An exposed β-strand poses an awkward chemical problem: its backbone needs hydrogen-bond partners in the right register, while the side chains around it mix greasy surface with charges that are costly to strip of water. Such is the site here, on a PTS EIIB type-1 domain-containing protein from Gleimia. All the structures and binding effects described are inferred by computation, and none has been observed experimentally.

The target sequence is: MTQKALQLIAGLGGTSNLIELEPCLMRIRAHVKNPHLVNEQLIRETNPLAVVCSGNYVQIVTGPDADGVVAQMQRELI

The starting design, an 88-residue minibinder, is: HRRRRLRRKARIVVRLIRRAARRLRRRGYDVEINARITDNGSLEITMRSKDGEAARIFDKMLDIIEDFLEDEDKEAEEIEEEFREILA

Modelled complex:
Amino acid sequence: MTQKALQLIAGLGGTSNLIELEPCLMRIRAHVKNPHLVNEQLIRETNPLAVVCSGNYVQIVTGPDADGVVAQMQRELI
Amino acid sequence: HRRRRLRRKARIVVRLIRRAARRLRRRGYDVEINARITDNGSLEITMRSKDGEAARIFDKMLDIIEDFLEDEDKEAEEIEEEFREILA
Repeated sequence: MTQKALQLIAGLGGTSNLIELEPCLMRIRAHVKNPHLVNEQLIRETNPLAVVCSGNYVQIVTGPDADGVVAQMQRELI
Repeated sequence: HRRRRLRRKARIVVRLIRRAARRLRRRGYDVEINARITDNGSLEITMRSKDGEAARIFDKMLDIIEDFLEDEDKEAEEIEEEFREILA
């Protein structure tokens, strides 16, 4: 979980690129400042069900652990 | 039984996503949509677009897919109709 959270943050462009994170069912919704900093390969290496990119929003479907992963990611942002 | 059911559902999802991709492109959306079943039998989806309307459609598709995969009672005909409705 901690390793997955750290790799997702890196894939989303690091903590400085993250505006907001929100869990939704089995997915993580991320609002990023600069979508060009998003590294899809790093995200895919966490084995998500789906990666959806649209504008400044990235959605990562991780499965039933989404709430826990988001909580860990949010701890890294403080 | 569970594994076989999830593989069957995953194949249905891949088919529906590929059909949705064709329809969105015909409507003129610039979308990148890929869906496949991995060697392990896992579903793998990527959806990308700069278009906000396509993004709203992606959100609806994810809602439908997640519900289908989680609900043991949901049948193929239901998800096919739901996709048809959001793509109408």

The binder lays its second strand along target residues L49 to C53 and rests its second helix against M26, R27, V52 and V61. Throughout, a letter joined to a number is a target residue, and binder residues go by position. Each variant is compared with the parent, the best design up to that point.

The first variant changes L to I at position 43, in the strand, and L to H at position 62, in the helix. The former leucine lies against L49, the latter against R27, V52 and V61. Predicted binding is far weaker, and the parent stays. The model cannot place this variant reliably, so there are no new contacts to read. A polar imidazole may suit the valine patch poorly, but either edit could be responsible.

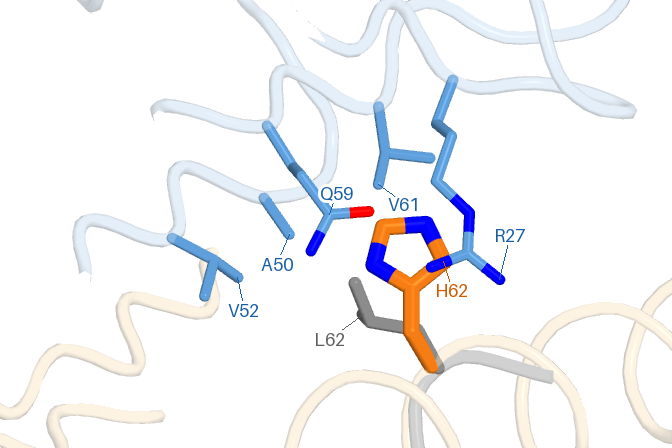
L to H at position 62, overlaid on the parent's pose near R27, V52 and V61, with the old side chain gray, the new one orange and target residues blue. These views use one predicted model apiece and draw its polar contacts as dashes; a bond that most other predictions lack is treated as absent in the text.

Next come S to T at position 49 and D to S at position 59. The strand's serine hydrogen-bonds through the backbone with C53 and S54, and the helix's aspartate forms a salt bridge with R27 and a hydrogen bond with Q59. The pair is predicted to be neutral and is not kept. The bonds to C53 and Q59 survive, but those to S54 and R27 go, as do polar links from positions 44 and 46 to R44. The contacts do not explain why this costs so little.

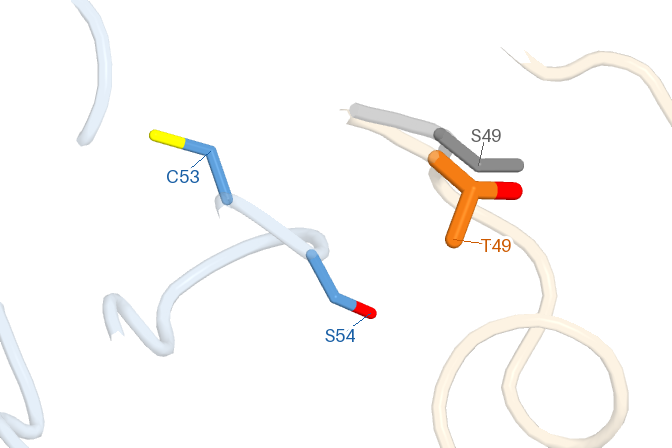
S to T at position 49, beside C53 and S54.

M to I at position 47 is tested alone. The methionine pairs its backbone with V51 and C53 and leans its side chain on V52. Predicted binding is essentially unchanged, so the parent stands. Isoleucine keeps the V52 contact and the C53 bond, though not the V51 bond, and seems an adequate hydrophobic substitute.

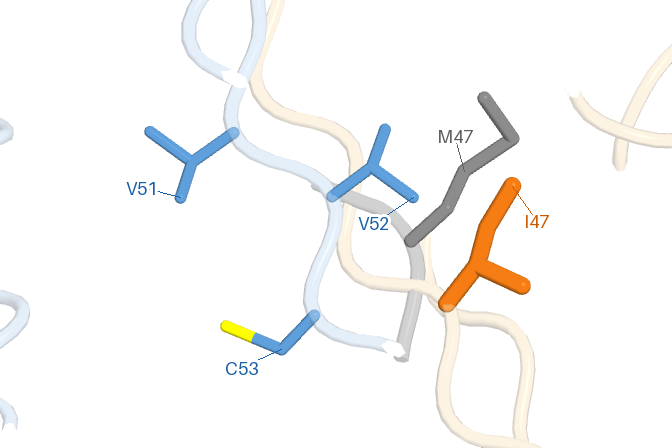
M to I at position 47, with V51, V52 and C53.

The following variant changes T to S at position 46, where the strand hydrogen-bonds to R44, and E to Y at position 70, where the helix touches M26. This is predicted to boost binding, and it becomes the parent. The serine bonds to E40, the tyrosine covers both M26 and P64, and the glutamate at 66 reaches V61. A ring plausibly suits this nonpolar loop surface better than a carboxylate, although the two edits share the credit.

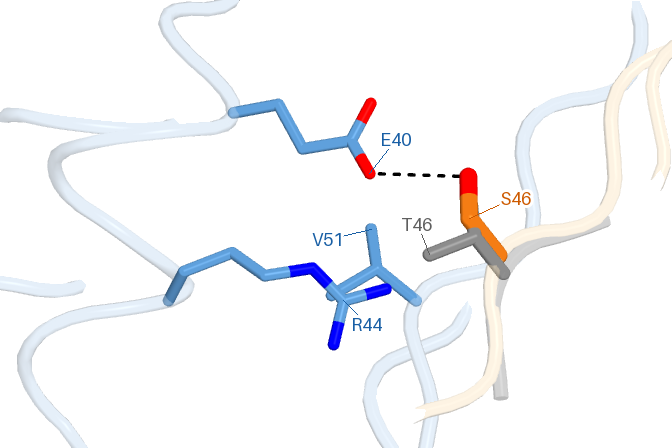
T to S at position 46, near E40, R44 and V51.

M to I at position 47 returns, now with S to D at position 49. In this parent both old residues pair with C53, and the methionine also engages V51 and V52. The variant is predicted to bind more tightly, and both edits are carried forward. Isoleucine preserves the methionine's contacts, while the aspartate extends the backbone pairing to G55 and both bonds to and rests against S54. The aspartate at 59 also picks up R29. Since isoleucine alone made no difference earlier, the better-anchored strand end is the likelier cause, though that comparison involves another parent.

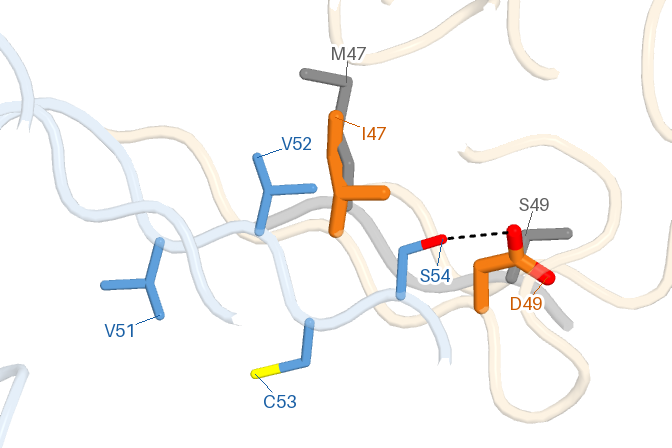
M to I at position 47 and S to D at position 49, along V51 to S54.

Now D to S at position 59 is combined with Y to M at position 70. The aspartate engages R27, R29 and Q59, and the tyrosine lies over M26 and P64. By the model, binding is about as likely as before, and the parent is retained. Serine keeps Q59 but gives up the salt bridges, methionine touches only M26, and the glutamate at 66 gains L25 and V61. The edits could be individually harmless or could offset each other.

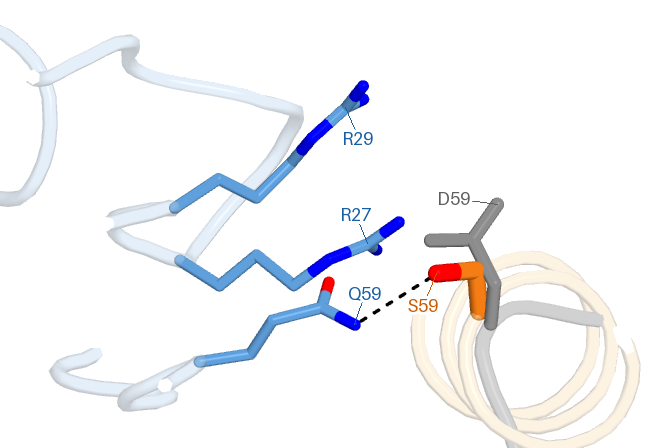
D to S at position 59, facing R27, R29 and Q59.

Another variant makes A to G at position 54, a loop residue that grazes S54, and L to F at position 62, which sits against R27, V52 and Q59. Predicted binding is weaker, so neither is adopted. Glycine makes no lasting contact. Phenylalanine spreads over R27, A50, V52 and V61 and adds a backbone hydrogen bond with R27, but the glutamate at 66 loses its bond to the M26 backbone. The ring may crowd its neighbours, or glycine may loosen the loop.

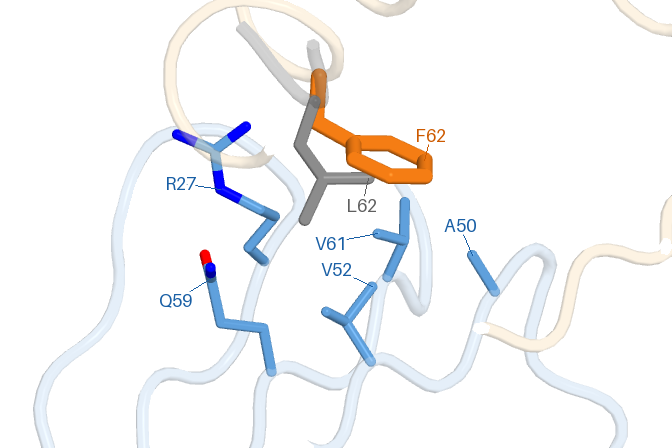
L to F at position 62, among R27, A50, V52, Q59 and V61.

I to V at position 45 is then paired with E to F at position 66. The isoleucine makes backbone bonds with R44, L49 and V51 and touches A50. The glutamate lies along M26 and R27, bonding to the backbone of the former and the charge of the latter. The combination is predicted to be strongly deleterious and is dropped. Valine retains the isoleucine's contacts, whereas phenylalanine meets M26, L49 and V61 with no polar bonds. Suspicion therefore falls on the missing carboxylate.

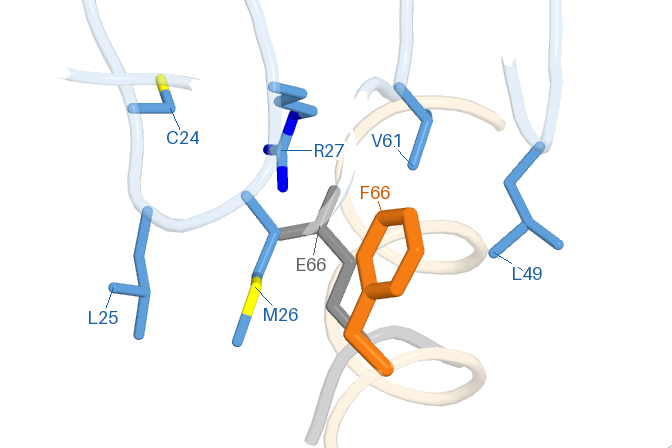
E to F at position 66, near M26, R27, L49 and V61.

L to I at position 43 and L to F at position 62 are tried together, replacing the leucine on L49 and the one on R27, V52 and Q59. The variant is less likely to bind, by the model, and the parent remains. Isoleucine still touches L49, and the ring again reaches A50 and V61. Phenylalanine has now accompanied a decline with different partner edits, which suggests that its wider coverage comes with a poorer fit.

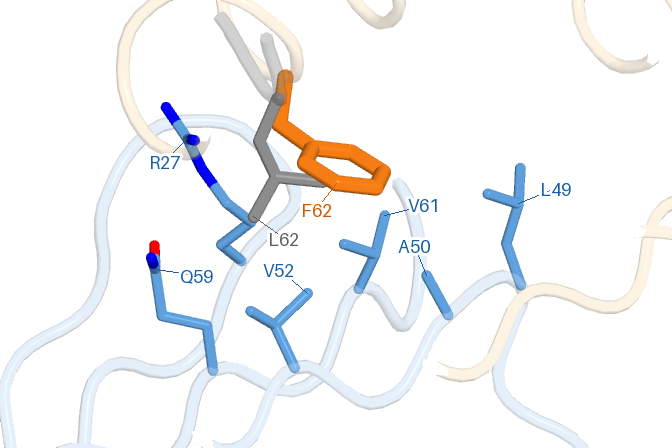
L to F at position 62, with R27, L49, A50, V52 and V61 around it.

The next edits are A to T at position 54, at the fringe of S54, and Y to V at position 70, over M26 and P64. They are predicted to diminish binding and are discarded. Threonine finds no stable partner, valine touches only M26, and the glutamate at 66 no longer lies against R27. Short, β-branched valine is a poor helix former, which may matter, but the loop edit cannot be excluded.

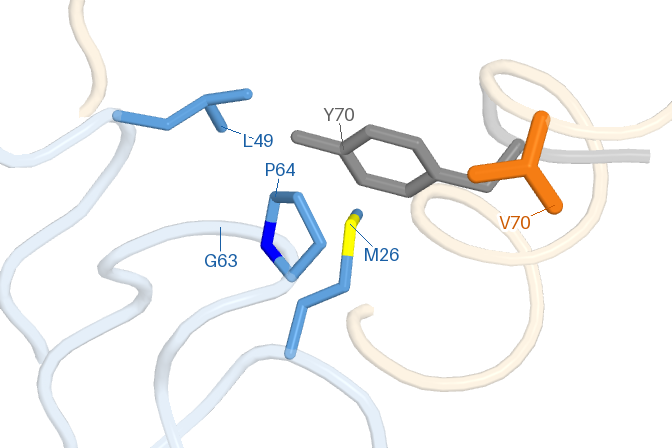
Y to V at position 70, near M26 and P64.

Y to M at position 70 is now made by itself, again replacing the ring on M26 and P64. Predicted binding is stronger, and this becomes the parent. Methionine contacts only M26, so P64 is evidently dispensable. Meanwhile the leucine at 69 joins it on M26, and the glutamate at 66 gains L25 and a bond to the R27 backbone. A flexible, helix-friendly side chain probably lets the helix settle against the loop. Because this same edit gave no gain alongside serine at 59, losing that aspartate appears to carry a cost.

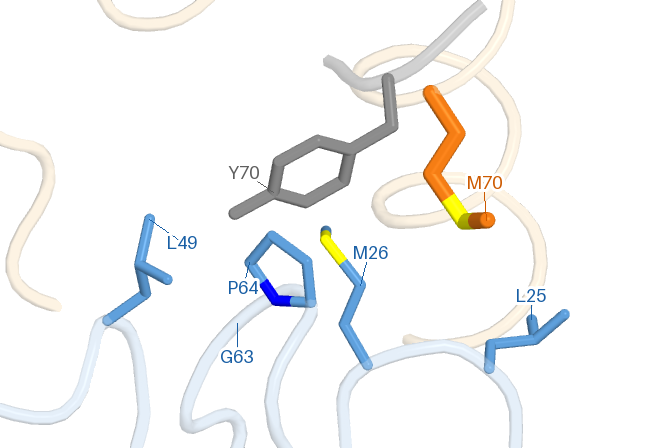
Y to M at position 70, near L25, M26 and P64.

K to D at position 50 comes with E to V at position 66. The loop lysine only brushes G55, while the glutamate touches L25, M26, R27 and V61, bonds to the loop backbone and pairs with the R27 charge. The variant is predicted to bind much more weakly and is set aside. The aspartate is as peripheral as the lysine was. Valine keeps only nonpolar contact with L25 and M26, and position 69 leaves M26. Loss of the polar anchor is the likely reason, though the charge reversal may contribute.

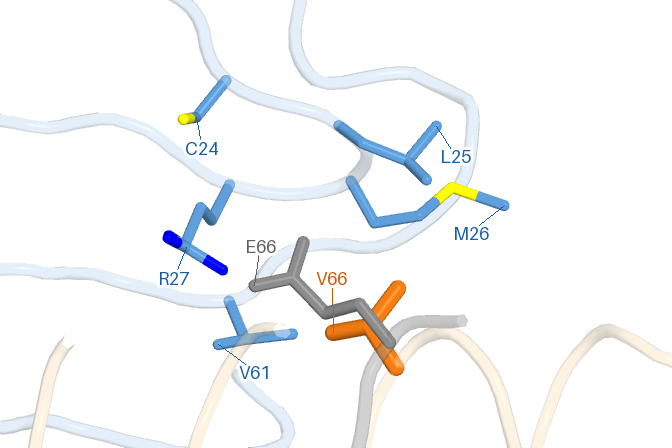
E to V at position 66, beside the C24 to R27 segment and V61.

The next variant combines S to I at position 46, K to R at position 50 and D to T at position 63. The serine bonds to E40 and R44, the lysine skims G55, and the aspartate forms a salt bridge with R27. Together the edits are predicted to be beneficial, and all are kept. Isoleucine lies against R44 and V51, arginine has no persistent contact, and threonine touches L25 while hydrogen-bonding to R27. Trading exposed polar interactions for nonpolar burial may be what helps, even with the arginine at 48 now close to R44, but no edit is isolated.

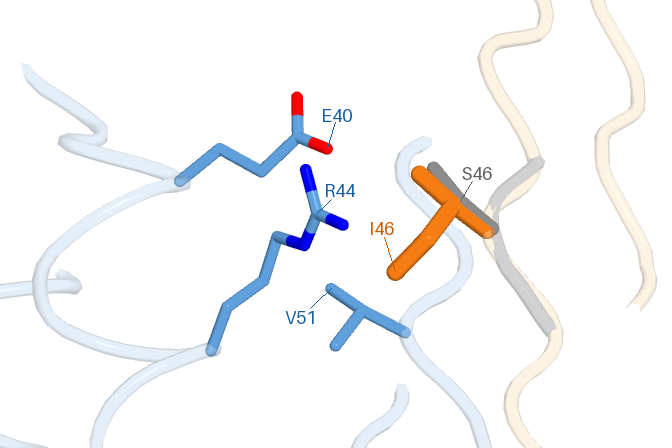
S to I at position 46, with E40, R44 and V51.

A to L at position 20, in the first helix and without regular target contact, is joined by A to N at position 55, which just reaches S54 from the second helix. By the model this variant is more likely to bind, and it takes over as parent. Leucine stays out of the interface, while asparagine rests on S54 and Y57 and gains a backbone hydrogen bond with S54. That is the visible explanation, although leucine could help by stabilizing the binder's fold.

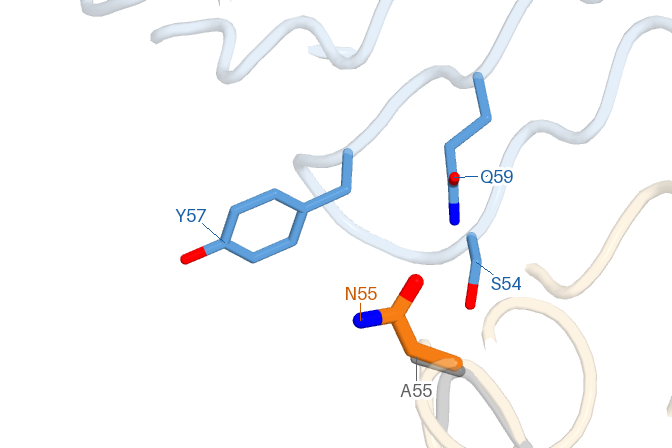
A to N at position 55, near S54, Y57 and Q59.

L to I at position 62 is then tested with E to R at position 66. The leucine contacts R27, V52, Q59 and V61, and the glutamate grips the L25 to R27 loop. Predicted binding falls sharply, and the parent holds. Isoleucine reaches only V61. Arginine bonds to the L25 backbone and touches L25 and M26, but puts a positive charge beside R27, and positions 59, 63 and 69 also lose contacts. Repulsion and poorer packing probably combine to unseat the helix.

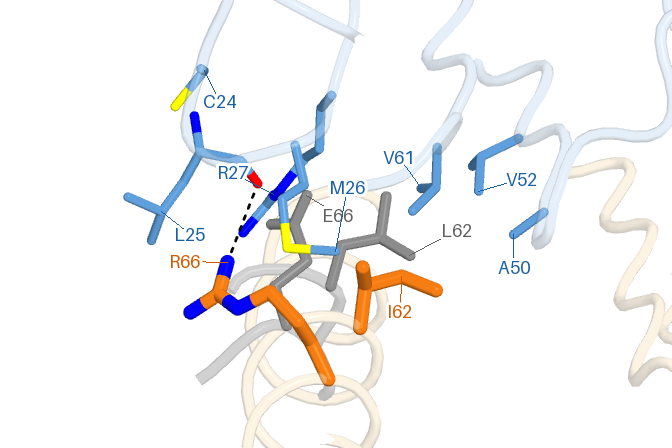
L to I at position 62 and E to R at position 66, near M26, R27, V52 and V61.

D to S at position 59 and E to V at position 66 replace the carboxylates that pair with R27, the first also serving R29 and the second the loop backbone. This is predicted to be deleterious and is not carried forward. Serine retains hydrogen bonds with R27 and Q59, valine touches only M26, and packing thins at positions 62, 63 and 69. Leaving the target's arginines without counter-charges is a plausible cause.

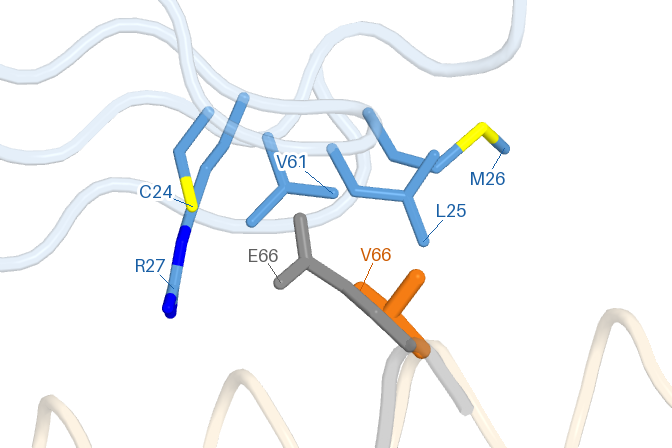
E to V at position 66, facing L25, M26, R27 and V61.

I to V at position 47 shortens the residue that pairs with V51 and C53 and sits on V52. The edit is predicted to be neutral, so isoleucine stays. Valine reproduces the same contacts, suggesting that the exact size of this hydrophobe matters little.

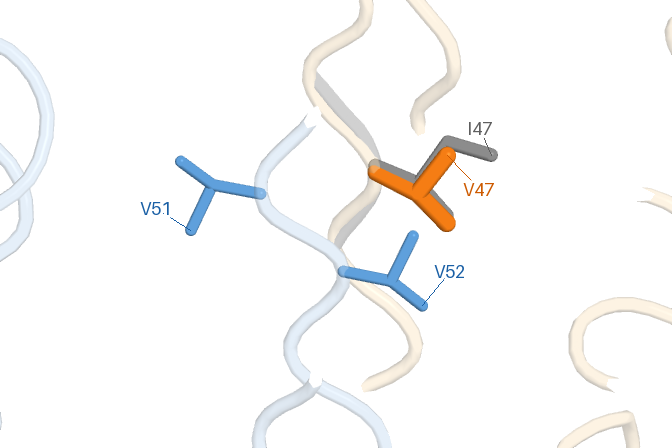
I to V at position 47, against V51 and V52.

The best design overall is thus the one that introduced leucine at 20 and asparagine at 55. It has a confidently modelled interface and is predicted to bind far more tightly than the start.

Its sequence is: HRRRRLRRKARIVVRLIRRLARRLRRRGYDVEINARITDNGSLEIIIRDRDGEANRIFDKMLTIIEDFLMDEDKEAEEIEEEFREILA

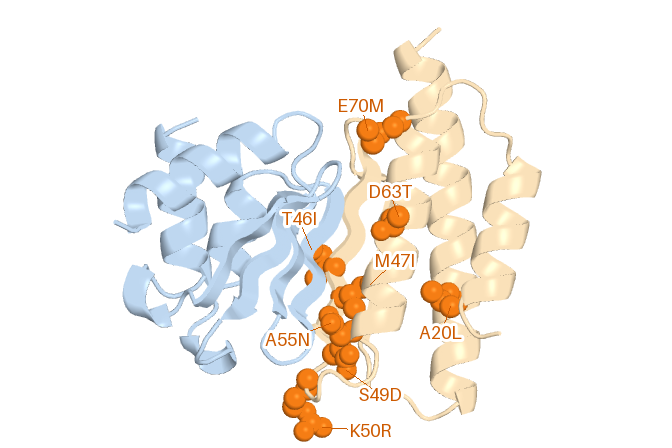
The final complex, with the target pale blue, the binder pale orange and side chains that differ from the start as orange spheres.

For this target, the predictions favor a strand paired with L49 through G55, with hydrophobic side chains at 45, 46 and 47, the last accepting methionine, isoleucine or valine. They favor aspartate at 49 and asparagine at 55 around S54, though these, like isoleucine at 46, arrived with other edits. On the helix they favor leucine at 62 over V52 and V61, aspartate at 59 facing R27 and R29, threonine at 63 beside L25 and R27, and methionine at 70 on M26. Glutamate at 66 looks especially valuable, since it satisfies both the R27 charge and the loop backbone. The choices to avoid, on the evidence of paired edits, are hydrophobic or positive residues at 66 and histidine, phenylalanine or isoleucine at 62.